# Reshaping a minibinder for a Pedobacter SRPBCC family protein

The target was an SRPBCC family protein from Pedobacter. Its binding site took in the end of a helix, the loop after it, and a nearby strand leading into an acidic loop.

Target sequence: MKNQDIEITVLIKAPVTKIWNAISSVEEMKNWYFTLKDFKPVPGFKFKFWAGPDEKQYLHCCEVIDVEPLKRLSYTWRYEGFPGNSLVIWILEEQQNNHTLLILKHVDVETLKNEYPAFDPENFVAGWKSITHNLKEYAER

Starting design, a three-helix minibinder of 65 residues: GLSYKELVRRLLQNIPFRHAYHQLQYDFDDYLEEHGASASREEIREQFRELKRKQRELIERWLAQ

Helix 2 of the binder lay against target residues K30 to K37 and the strand residue W50, while helix 1 faced the target's P53, D54 and E55. Each step made one substitution in the parent sequence, meaning the best design up to that point. All structures and outcomes were computed, and none was confirmed by experiment.

## Step 1: H19D

H19D, in helix 2, weakened predicted binding. The histidine had hydrogen-bonded to the backbone of target K30 and rested against K30 and T35. With aspartate, the model could not place the binder reliably. A negative charge may have been a poor fit here, particularly on a side chain that cannot donate a hydrogen bond.

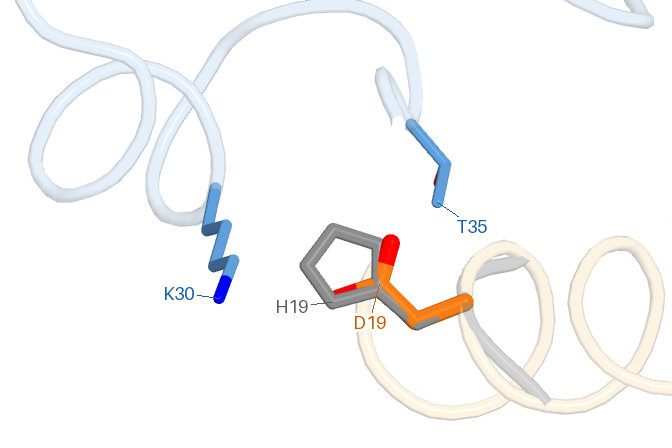
H19D overlaid on the parent's pose, with the old side chain gray, the new one orange, and target K30 and T35 blue. Each close-up shows one of several predicted models, with close polar atoms joined by dashes; the text goes by what most predictions agree on, which may be fewer bonds.

## Step 2: D29N

With D29N, further along helix 2, predicted binding became far weaker. The aspartate had touched and hydrogen-bonded to target W50, whereas the variant had no dependable binding arrangement. Asparagine is nearly the same size, so the loss suggested a need for the charged carboxylate, a better acceptor for the tryptophan's ring NH.

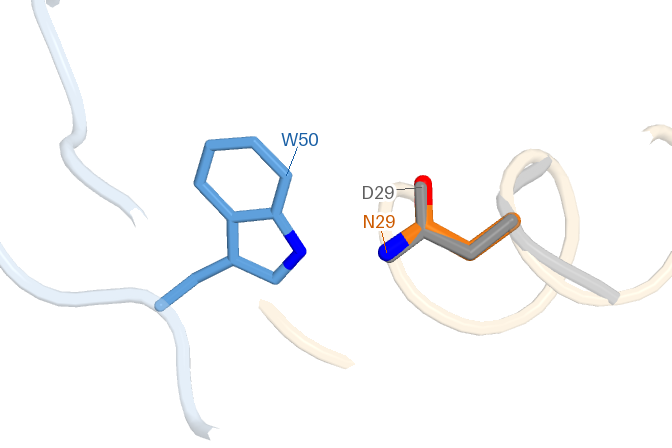
D29N overlaid on the parent's pose, beside target W50.

## Step 3: Y21V

The modelled interface deteriorated with Y21V in helix 2. Tyrosine had reached the backbone of target E55 with a hydrogen bond and leaned on Q57. Valine left the binder's position uncertain, perhaps because it is too short to span that gap, lacks a hydroxyl and sits less comfortably in a helix.

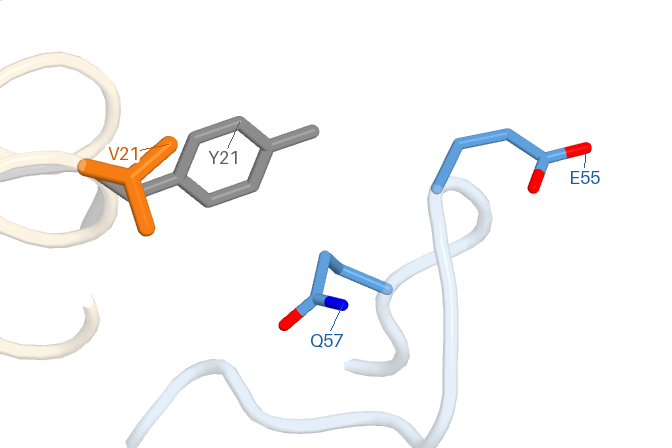
Y21V with target E55 and Q57.

## Step 4: H19N

H19N strengthened predicted binding, and the variant became the parent sequence. Asparagine kept the hydrogen bond to the backbone of target K30 and added one to T35, although its packing against K30 was lost, as was that of binder D29 against target W50. Unlike the aspartate tried earlier, a neutral amide can both donate and accept hydrogen bonds, which probably suited these partners.

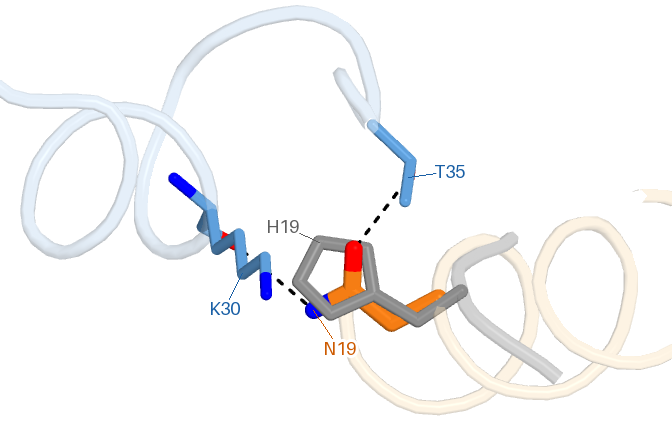
H19N with target K30 and T35.

## Step 5: N19Q

Lengthening that side chain with N19Q made predicted binding much weaker. Asparagine's hydrogen bonds to target K30 and T35 gave way to a complex the model could not resolve with confidence. Glutamine carries the same amide one carbon further out, so reach appeared to matter as well as chemistry. N19 was retained.

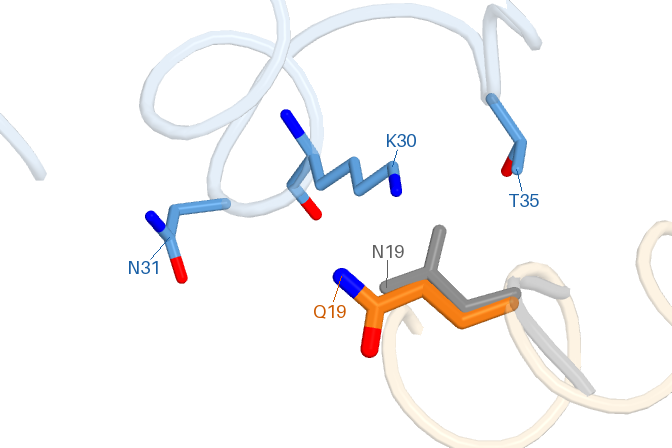
N19Q overlaid on the parent's pose, near target K30, N31 and T35.

## Step 6: Y4H

Y4H, in helix 1, left predicted binding about the same and was not adopted. Tyrosine had made no consistent contact with the target, while histidine touched and hydrogen-bonded to target E55. Binder Y21, however, lost its packing against target Q57, and the gain and loss may have cancelled.

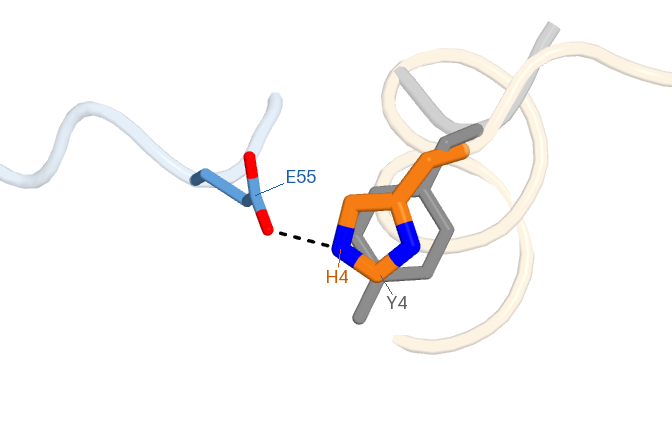
Y4H beside target E55.

## Step 7: D30E

D30E, in helix 2, made the design less likely to bind, by the model. Aspartate had formed a salt bridge with target K37, but glutamate only grazed that lysine. Since the charge was unchanged, the longer side chain had presumably carried the carboxylate out of position.

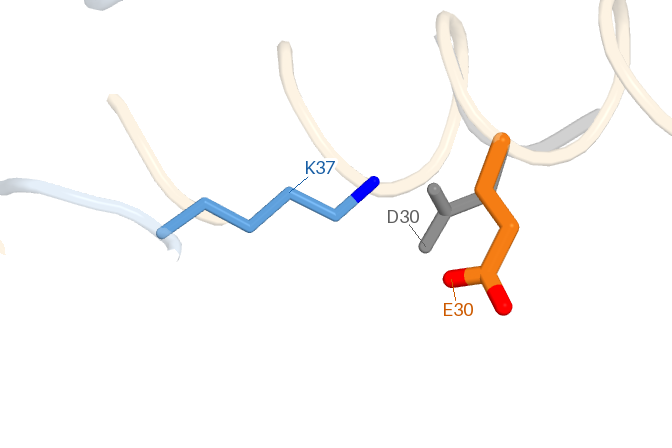
D30E beside target K37.

## Step 8: Q25R

The modelled interface improved with Q25R in helix 2, which was carried forward. Both side chains lay against target W50, and binder R9 regained packing against target P53. The contacts did not fully explain the gain. Arginine's flat, positive end can interact favorably with an aromatic ring, so a cation–π interaction with W50 was one plausible reason.

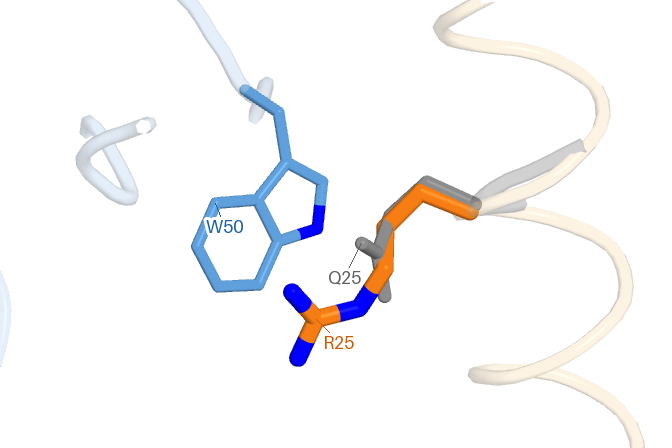
Q25R beside target W50.

## Step 9: H22Y

Predicted binding was essentially unchanged by H22Y in helix 2, so histidine stayed. It had packed against target T35 and W50 and hydrogen-bonded to Q57 and the W50 backbone. Tyrosine exchanged that backbone bond for one to target G52 and added packing against A51 and Q57. Binder R18 gained a bond to the target's K30 backbone, but binder R9 and Y21 lost packing against target P53 and Q57, respectively. The larger ring seemed merely to redistribute the contacts.

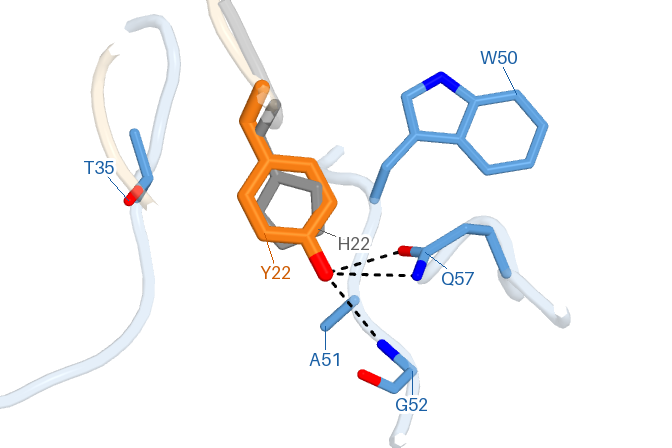
H22Y among target T35, W50, A51, G52 and Q57.

## Step 10: D30G

With D30G, the modelled interface deteriorated sharply. The salt bridge to target K37 vanished with nothing to replace it, and binder R18 lost contacts with target F34 and T35. Glycine also tends to loosen helices, which may explain why removing the side chain cost more than lengthening it to glutamate.

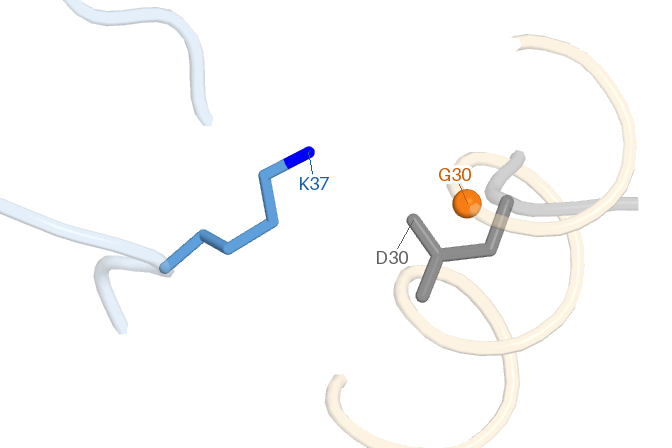
D30G with target K37.

## Step 11: Y26F

Y26F, in helix 2, gave weaker predicted binding. Tyrosine had nestled among target T35, K37, F49 and W50 while hydrogen-bonding to the backbones of T35 and W50. Phenylalanine preserved the packing and also touched target L36, but made neither bond. Because the residues differ only by a hydroxyl, that group was the likely source of tyrosine's advantage.

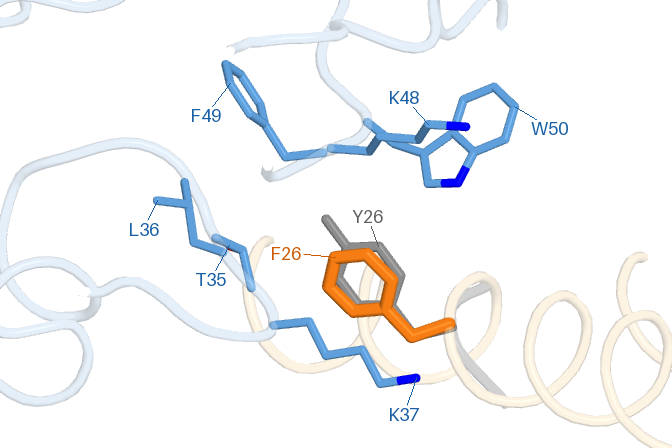
Y26F among target T35, L36, K37, K48, F49 and W50.

## Step 12: Y26I

By the model, Y26I made binding less likely. Of tyrosine's hydrogen bonds and broad packing, only contact with target T35 survived, and the binder settled in a different pose. A short, branched side chain apparently could not bridge the target's loop and strand.

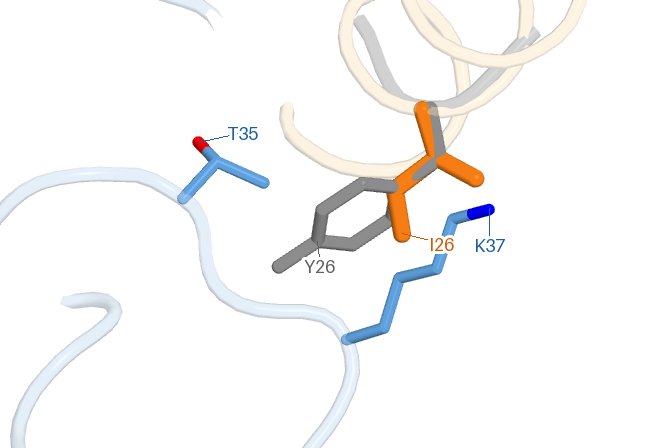
Y26I with target T35 and K37, the old binder overlaid on the new pose.

## Step 13: R56H

R56H, in helix 3, made no appreciable difference to the modelled interface, and the parent sequence stood. Neither arginine nor histidine held a lasting contact with the target, which probably explained why the position tolerated a change of shape and charge.

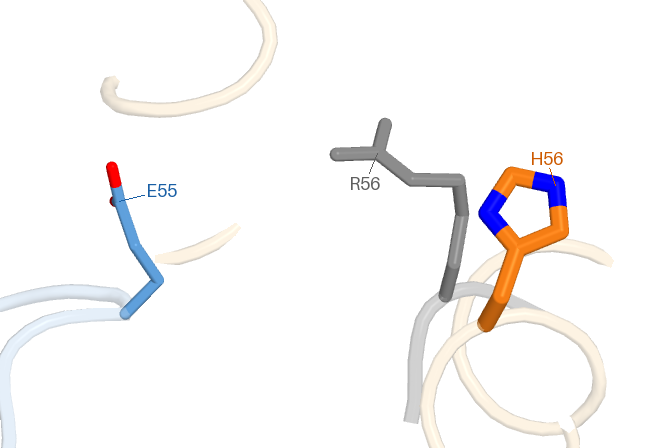
R56H shown with target E55.

## Step 14: R25W

Predicted binding was weaker after R25W. Tryptophan kept arginine's contact with target W50 and reached Q57 as well, so lost contacts did not account for the result. With arginine outperforming both glutamine and tryptophan, positive charge seemed more useful here than a large contact surface.

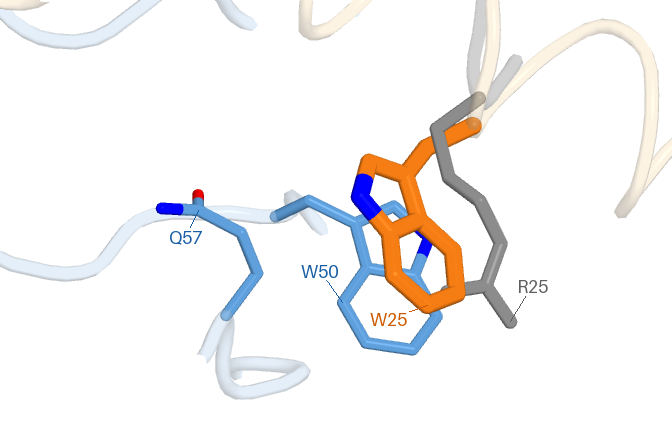
R25W with target W50 and Q57.

## Step 15: Y26E

Y26E greatly weakened predicted binding. Without the tyrosine's ring packing and its bonds to the backbones of target T35 and W50, the model found no convincing placement for the binder. Although target K37 lay nearby, glutamate probably put a charge where an aromatic ring had been partly shielded from water.

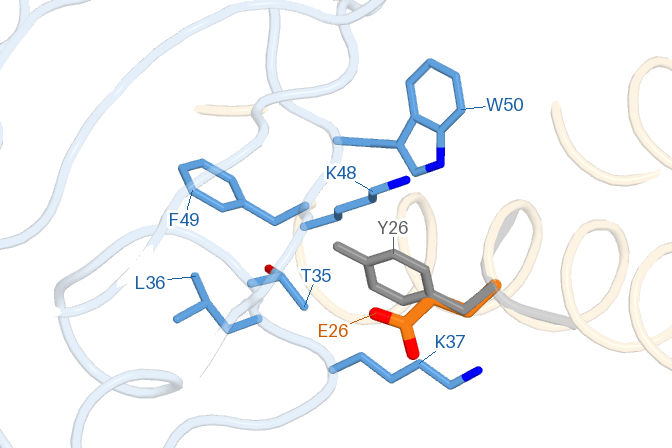
Y26E overlaid on the parent's pose, among target T35, L36, K37, K48, F49 and W50.

## Step 16: L12F

L12F, in helix 1, gave stronger predicted binding and entered the parent sequence. Leucine had touched only target D54, whereas phenylalanine spread across P53, D54 and E55. Binder I59 in helix 3 also met target E55, while binder K5 and V8 lost their contacts with D54, including K5's salt bridge. Broader coverage of the loop by a flat ring appeared to outweigh those losses.

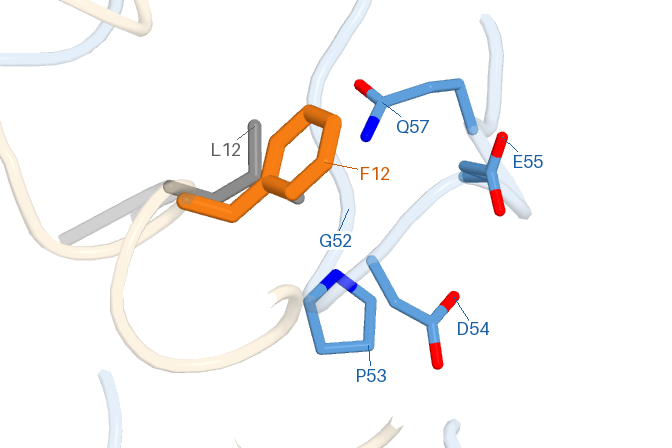
L12F with target G52, P53, D54, E55 and Q57.

## Step 17: R9L

The modelled interface was about as good with R9L in helix 1 as without it, and arginine was kept. It had packed against target P53 and formed a salt bridge with D54, while leucine simply packed against both. Nonpolar contact may have compensated for the charge pair, or that pair may have contributed little.

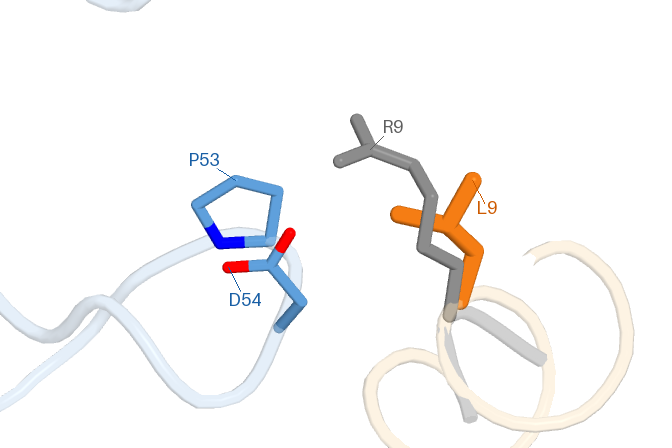
R9L with target P53 and D54.

## What the target wants from a binder

The best design was H19N+Q25R+L12F. Its predicted binding was far stronger than that of the starting design, and its interface was modelled with confidence.

Final sequence: GLSYKELVRRLFQNIPFRNAYHQLRYDFDDYLEEHGASASREEIREQFRELKRKQRELIERWLAQ

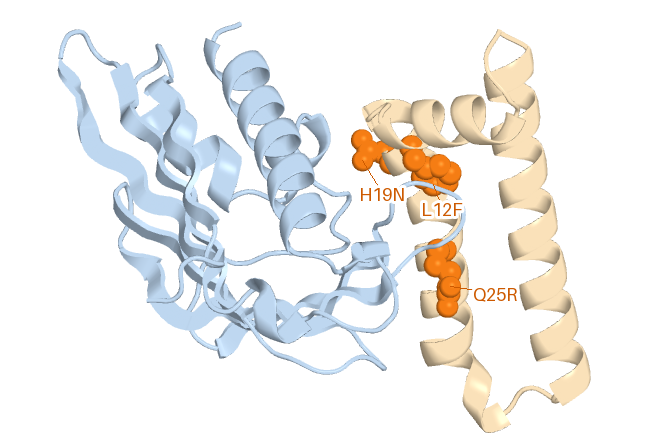
The final complex, with the target pale blue, the binder pale orange and the side chains that differ from the start as orange spheres.

The predictions favored an interface carried by helix 2 and organized around target T35, K37 and W50. The binder did best with a short neutral amide at position 19 for the target's K30 backbone and T35, and a tyrosine at 26 supplying both ring and hydroxyl. Around target W50, they favored arginine at binder position 25 and aspartate at 29, with another aspartate at 30 to meet target K37.

Along the target's acidic loop, the model preferred aromatic binder residues: phenylalanine over leucine at 12, and tyrosine over valine at 21. There was more freedom at 22, which accepted histidine or tyrosine, at 9, which accepted arginine or leucine, and at 4 and 56, which tolerated histidine.

The predictions argued against acidic residues at 19 or 26, phenylalanine or isoleucine at 26, tryptophan at 25 and glycine at 30. They also disfavored seemingly mild changes to the polar anchors, where neutralizing D29 or lengthening N19 or D30 by a single carbon was enough to weaken predicted binding.